The binder covers a mostly helical surface of the mannitol repressor from Burkholderiales, where nonpolar side chains lie among polar and charged ones. It is a 71-residue minibinder with two helices and a tail.

Target sequence: MNEIQKAHARFVEEMGVVDNTVHVLLKGHLLIEEALSRIIDQFVFHREHVAEARLSFAGKVHLCRALCLRKNDLGEWDLIAALNAFRNVIAHTLQSPQRARKFDRVKEIYLREAATMSGIEDVRESSEADVVLLACGHCLGFLSSFEGDARVFRQLVFNMDRSLNPELTPFDL

Starting binder: MTEKKKKLIEEIQKLSKKVSDKWYKQFEEKHGEGLTEKQKKRIKLATLVFVEGVAYHDMLIDGREPSVANS

The predicted pose of the binder on its target:
């Protein structure tokens, strides 16, 4: 739980000082990308080669989706992709039908996948910035939990390596 | 609402309160001052949806209703 607690603390700290759509989305998108990167880092033993691959946000999403056991079809992946699509439009236009449509897609997916289960009753009437906060927080919780699974997997590989190769220097966890 | 769904909501709310209360305590220890009511409200909301996401991933895939049940 230390890593999930750190991710929660980071999310709350960053979001506590912003309340407009652009700032919430850009910070949320950055935090999501960091979470995707931390997941990928748990599955590799030479992290410099991942950095050299210069994966895009979408590339990181696809890789993480490929790495998750039995959880590749959850709606949270659609929500992450919709947040990325909205972020890409908001960075290039201020107001447009495209911007509105991308936001509406984020809202639609969040309402479909999460809203009735959280007990948050007024999502349909929430501000644009609040909808983005809700979507980003849900995705970060989802990814932080997946990171926990990835860390368990990495620990299992470490334990096996220690058993099979007791004379060798342990790799870094 | 199904009984599984009610339990999920209750667990999310219970865990969310525990996490936010812990965060408030750590904040006060670090900064020597409390949070405003507006800050507390925003932090509660952020914590709730974060815990929601954790619950949807880890413990509740088996208890999570299919999307079609909510549509």

All structures and outcomes here are computed, and none has been checked by experiment. Each mutant is made from the working design, the best binder so far, and compared with it.

## Mutant 1: Ile43Gln

With Ile43Gln in the second helix, would the binder be expected to hold the target more firmly?

Result: No, far less firmly in the prediction. Isoleucine rests against target Val12, whereas the glutamine mutant has no reliable modelled placement. A polar amide probably suits this nonpolar contact poorly.

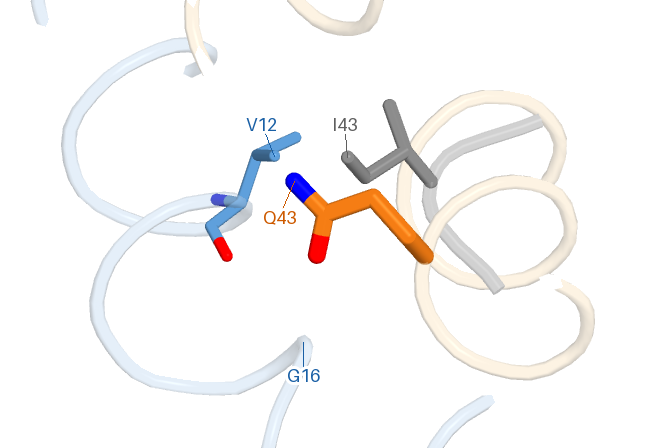
Ile43Gln near target Val12 and Gly16, with the old side chain gray, the new one orange and target residues blue. In every panel, a dashed line is a polar contact in that particular model; the description keeps to bonds found in a majority of the models.

## Mutant 2: Phe50His

True or false: Phe50His, in the second helix, boosts predicted affinity?

Result: True, predicted affinity rises sharply. Histidine keeps phenylalanine's contacts with target Ala7, His8, Phe11 and Leu140, loses Ile4 and Gly141, and adds hydrogen bonds to His8 and Ser144. A ring with polar atoms seems to suit this partly polar pocket, though the whole binder also shifts. This becomes the working design.

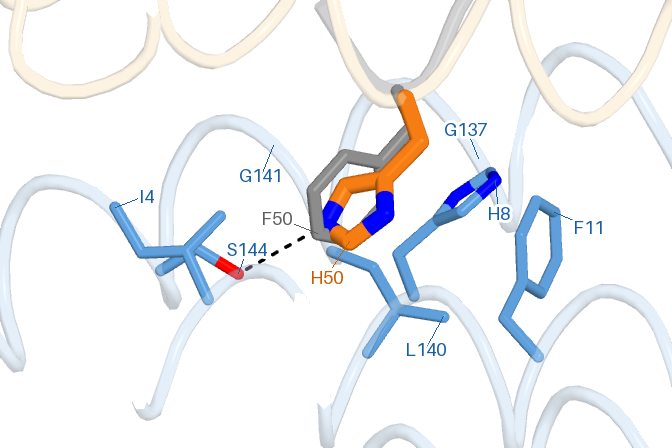
Phe50His among target His8, Phe11, Leu140 and Ser144.

## Mutant 3: His50Lys

Does His50Lys, in the same pocket, raise predicted binding?

Result: It doesn't; it lowers it. Lysine still lies against target His8, Phe11 and Leu140 but makes neither hydrogen bond. A flexible, charged chain apparently cannot replace the ring.

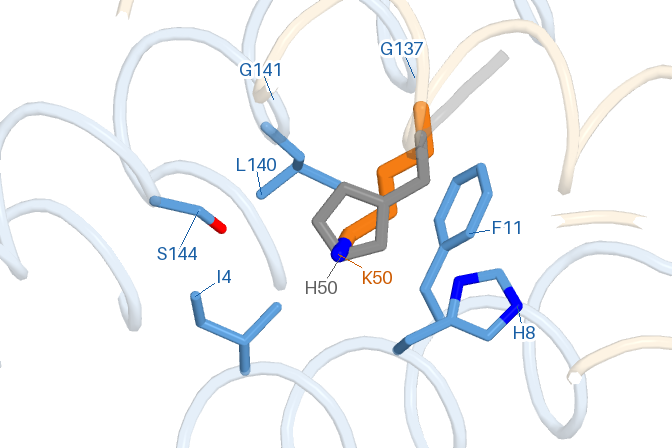
His50Lys among target His8, Phe11, Leu140 and Ser144.

## Mutant 4: Phe27Asp + Asp58Asn

Does Phe27Asp + Asp58Asn, one swap in each helix, damage modelled binding?

Result: It does; modelled binding suffers badly. Position 27 still touches target Val12 and position 58 still bonds to target Ser145, but binder Thr47 loses its hydrogen bond to target His8. Charge beside a nonpolar valine may be costly, though neither swap is tested alone.

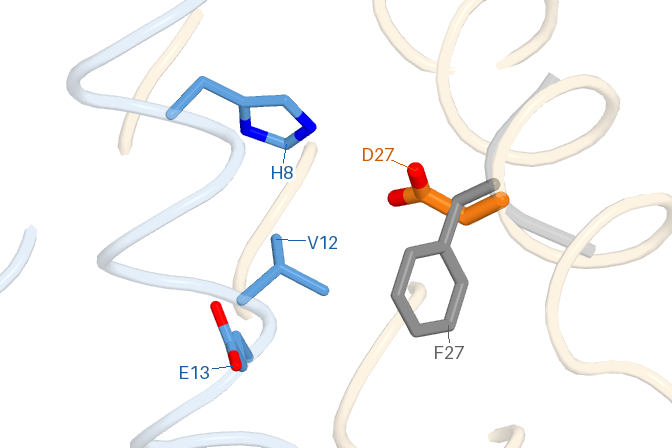
Phe27Asp near target His8, Val12 and Glu13.

## Mutant 5: Val68Glu

Is the effect of Val68Glu, in the tail, on predicted affinity positive, negative or null?

Result: Negative. Valine grazes target Ile4, glutamate finds no lasting partner, and binder Ser71 leaves target Gln5. These small changes do not clearly explain the drop.

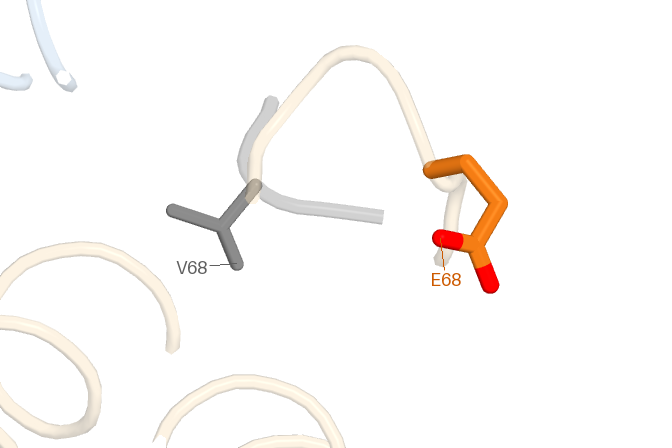
Val68Glu, with the old binder laid onto the new pose and no target residue close enough to draw.

## Mutant 6: Ala46Asp

For Ala46Asp, in the second helix, which way does computed binding move, if at all?

Result: Steeply downward. Alanine sits against target Phe11; aspartate also reaches Leu133, probably burying a charge among nonpolar groups. The binder shifts, and its Lys38 and Arg42 lose salt bridges to target Asp19 and Asp130, respectively.

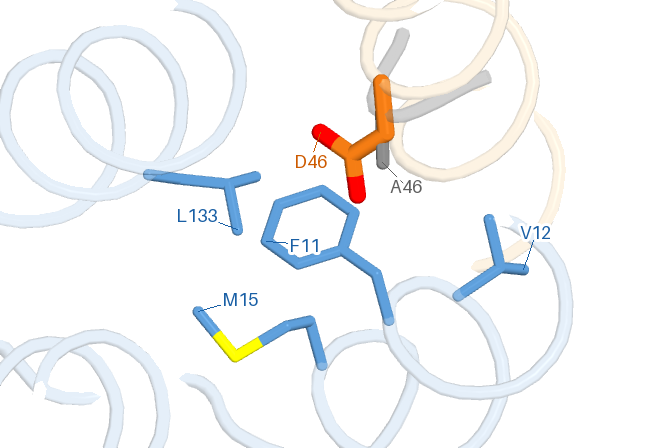
Ala46Asp near target Phe11, Met15 and Leu133.

## Mutant 7: Arg42Ala + Asp58Glu

Would Arg42Ala + Asp58Glu, both in the second helix, give a firmer predicted hold?

Result: No, a far weaker one. Arginine bonds to the target's Val18 backbone, touches Asp19 and pairs with Asp130, all of which alanine gives up. Glutamate loses aspartate's hydrogen bond to target Ser145, and binder His50 loses its bond to target His8. Either swap could be responsible.

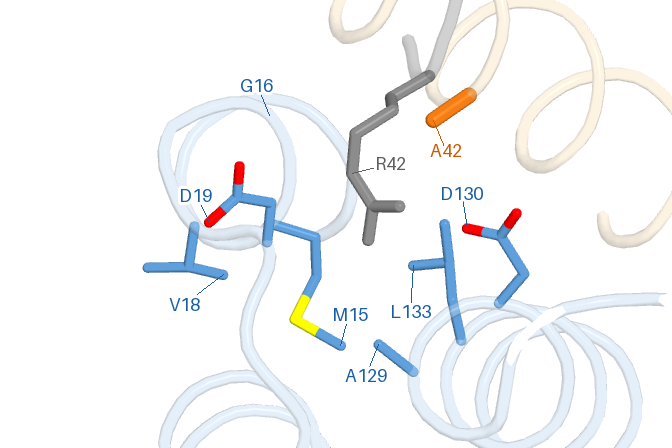
Arg42Ala near target Val18, Asp19 and Asp130.

## Mutant 8: Ala46Gln

True or false: Ala46Gln increases computed affinity?

Result: False; computed affinity goes down. Glutamine keeps alanine's contact with target Phe11, adds Met15 and Leu133, and bonds to the Met15 backbone. More contacts need not mean a better fit: together with the aspartate mutant, this suggests a site for a small, nonpolar residue.

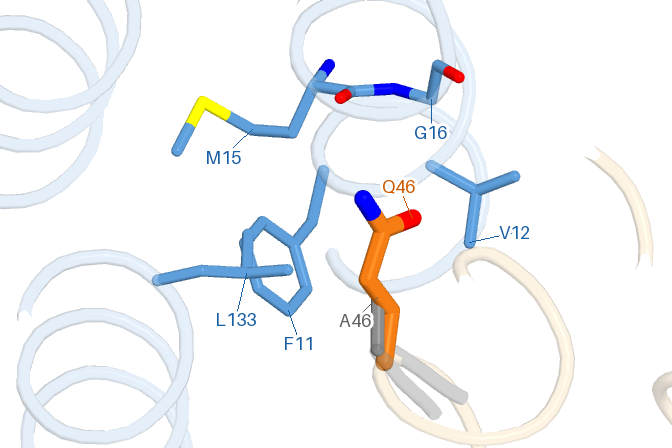
Ala46Gln near target Phe11, Met15 and Leu133.

## Mutant 9: Val49Leu

Does Val49Leu, in the second helix, raise modelled binding?

Result: It doesn't; modelled binding falls. Valine fits against target Leu134 and Gly137, while leucine keeps only Leu134. Next door, binder His50 loses target Phe11 and its bond to Ser144. The extra bulk may disturb that pocket, outweighing hydrogen bonds gained elsewhere.

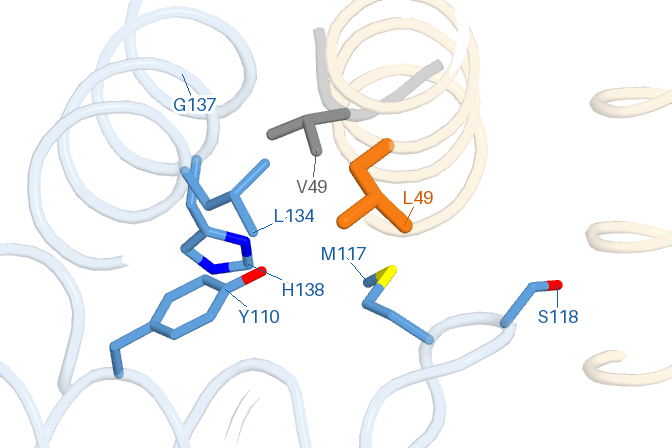
Val49Leu near target Leu134, Gly137 and His138.

## Mutant 10: Gln13Leu

Does Gln13Leu, in the first helix, harm predicted binding?

Result: It doesn't; predicted binding is about stable. Glutamine bonds to the backbone of target Thr116, whereas leucine only brushes that loop. The bond seems to contribute little, and the working design keeps glutamine.

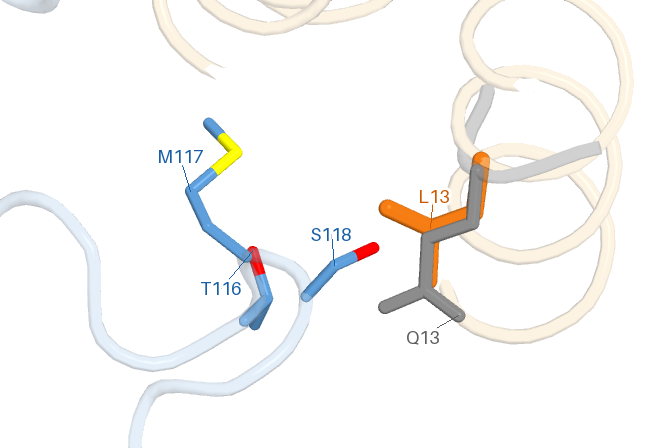
Gln13Leu beside target Thr116, Met117 and Ser118.

## Mutant 11: His57Arg + Ser71Glu

Is the effect of His57Arg + Ser71Glu on computed affinity positive, negative or null?

Result: Negative. In the second helix, histidine bonds to target Glu76 and touches Phe142. Arginine keeps the latter contact but loses the bond and sits near target Lys71, which may repel it. At the tail's tip, position 71 trades contact with target Gln5 for a hydrogen bond to Asn2. The two effects cannot be separated.

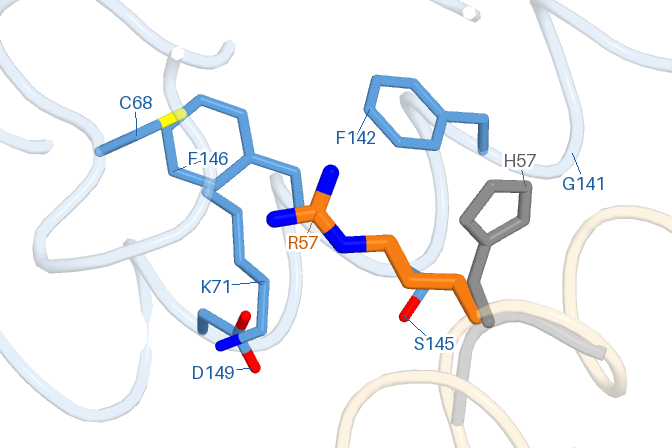
His57Arg near target Lys71, Phe142, Ser145 and Phe146.

## Mutant 12: Ser67Arg

For Ser67Arg, in the tail, what is the direction of any change in predicted binding?

Result: Upward; predicted binding improves. Serine hardly reaches target Ile4. Arginine lies against target Ile4 and Gly148, bonds to Ser145 and the backbones of Ser145 and Gly148, and forms a salt bridge with Asp149. Its length and charge plausibly help anchor the tail. This becomes the working design.

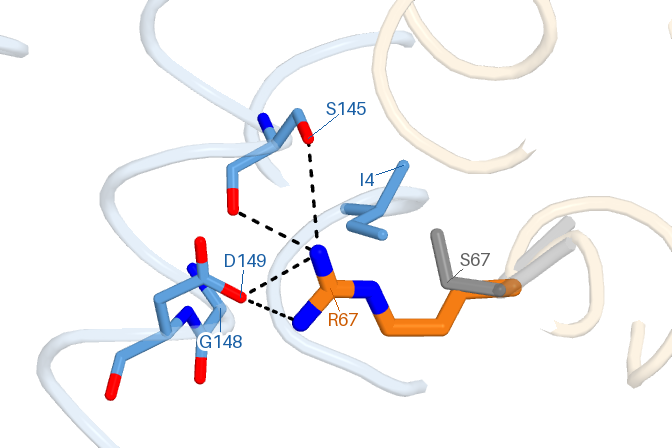
Ser67Arg near target Ile4, Ser145, Gly148 and Asp149.

## Mutant 13: His57Tyr

With His57Tyr, would the modelled binder grip more firmly?

Result: No, its modelled grip is much weaker. Tyrosine still touches target Phe142 but bonds to Lys71 instead of Glu76, and binder Arg67 loses its bonds to the target backbone. Arginine also gave up target Glu76, suggesting that the compact histidine better suits this spot.

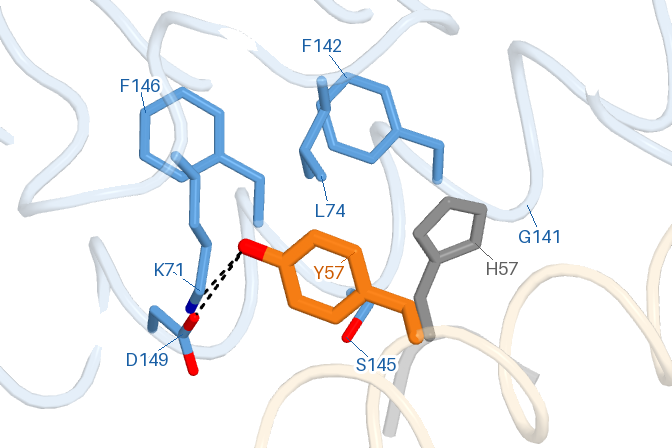
His57Tyr near target Lys71, Phe142 and Ser145.

## Mutant 14: His31Tyr

True or false: His31Tyr, late in the first helix, lifts predicted affinity?

Result: False; predicted affinity drops. Both rings only skim target Glu13, so local contacts offer no explanation. Far away, binder Arg67 loses hydrogen bonds to target Ser145 and Gly148, which may contribute.

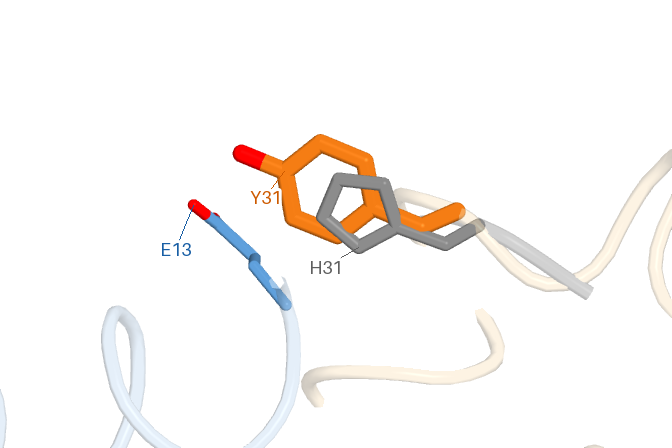
His31Tyr beside target Glu13.

## Mutant 15: His50Tyr + Gly53Ala

Does His50Tyr + Gly53Ala, a helical turn apart, raise computed binding?

Result: It does. Tyrosine keeps histidine's packing and its bond to target Ser144, trades the His8 hydrogen bond for one to the Ile4 backbone, and adds contact with Ile4, Ala7 and Gly141. Alanine settles against target His138 and Gly141, which glycine scarcely reached. Fuller packing or a steadier helix could explain the gain, but neither swap can take sole credit. Both enter the working design.

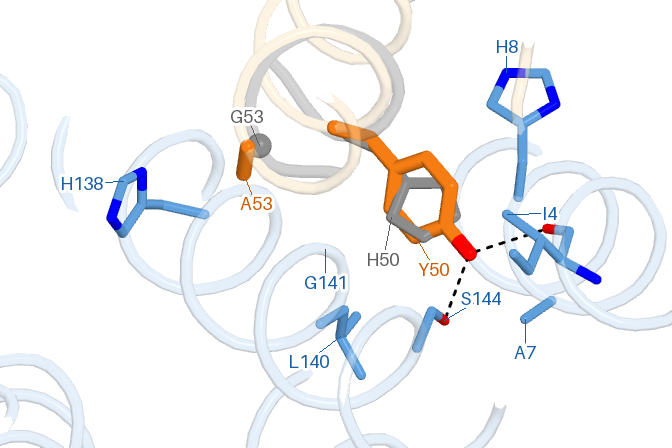
His50Tyr + Gly53Ala among target Ile4, His8, His138, Gly141 and Ser144.

## Mutant 16: Gln13Arg

Does Gln13Arg damage predicted binding?

Result: It doesn't; predicted binding holds roughly steady. Like glutamine, arginine bonds to the backbone of target Thr116. The position again looks tolerant, and the swap is not carried forward.

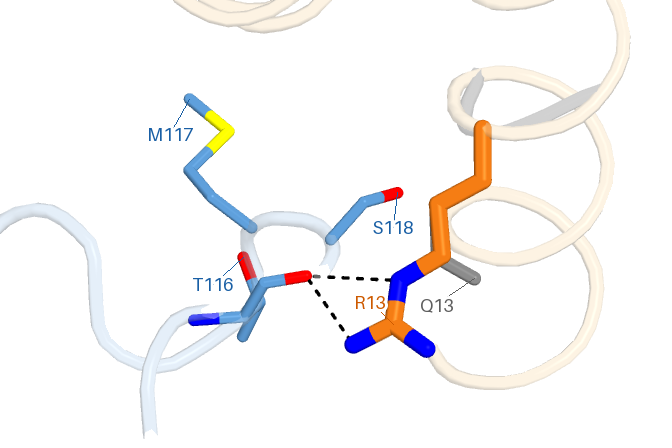
Gln13Arg beside target Thr116, Met117 and Ser118.

## Mutant 17: Arg67Glu

Is the effect of Arg67Glu on modelled affinity positive, negative or null?

Result: Essentially null. Glutamate loses arginine's contacts with target Ser145, Gly148 and Asp149, but keeps Ile4 and forms a salt bridge with Arg151. This edge of the target apparently offers a partner for either charge. Arginine stays in the working design.

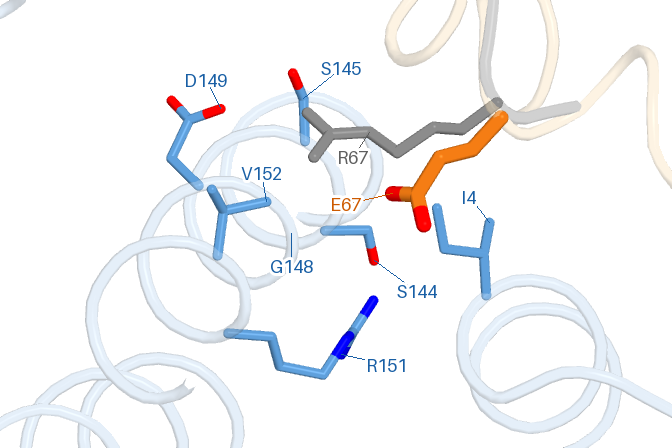
Arg67Glu near target Ile4, Asp149 and Arg151.

## Mutant 18: Tyr50Ser

For Tyr50Ser, which way does predicted binding move, if at all?

Result: Downward; predicted binding deteriorates. Serine bonds to target His8 but gives up the ring's packing and its bonds to target Ile4 and Ser144. A hydroxyl without the ring probably leaves the pocket underfilled.

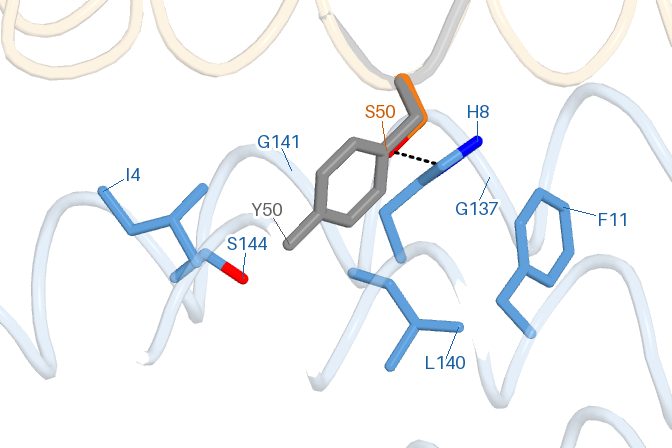
Tyr50Ser among target Ile4, His8, Phe11 and Ser144.

## What this target wants

The best design overall is mutant 15, which carries Phe50Tyr + Gly53Ala + Ser67Arg relative to the start. It is predicted to bind far better than the starting binder, with a confidently modelled interface.

Final binder: MTEKKKKLIEEIQKLSKKVSDKWYKQFEEKHGEGLTEKQKKRIKLATLVYVEAVAYHDMLIDGREPRVANS

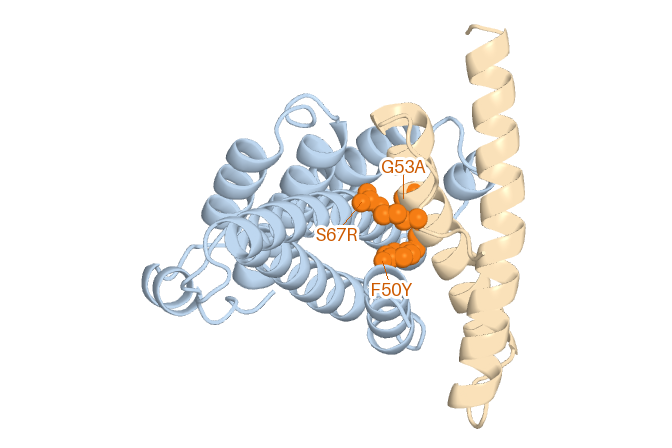
The final complex, with the target pale blue, the binder pale orange and the side chains changed from the start as orange spheres.

The predictions favor an interface carried by the binder's second helix. At position 50 they favor a ring that can both pack against target His8, Phe11 and Leu140 and hydrogen-bond to Ser144, with tyrosine alongside binder Ala53 faring best. Nearby, they favor the binder's nonpolar Ile43, small Ala46 and compact Val49.

Toward the edges, they favor binder His57 facing target Glu76, and a long side chain of either charge at position 67. Binder Phe27, Arg42 and Asp58 also look worth keeping, although each was changed only in a double mutant. Binder His31 and Val68 beat their replacements for unclear reasons, while position 13 accepts varied chemistry.

The predictions argue against the polar swaps tried at 43 and 46, extra bulk at 49 or 57, and removing the ring at 50, even when such a swap brings a new hydrogen bond.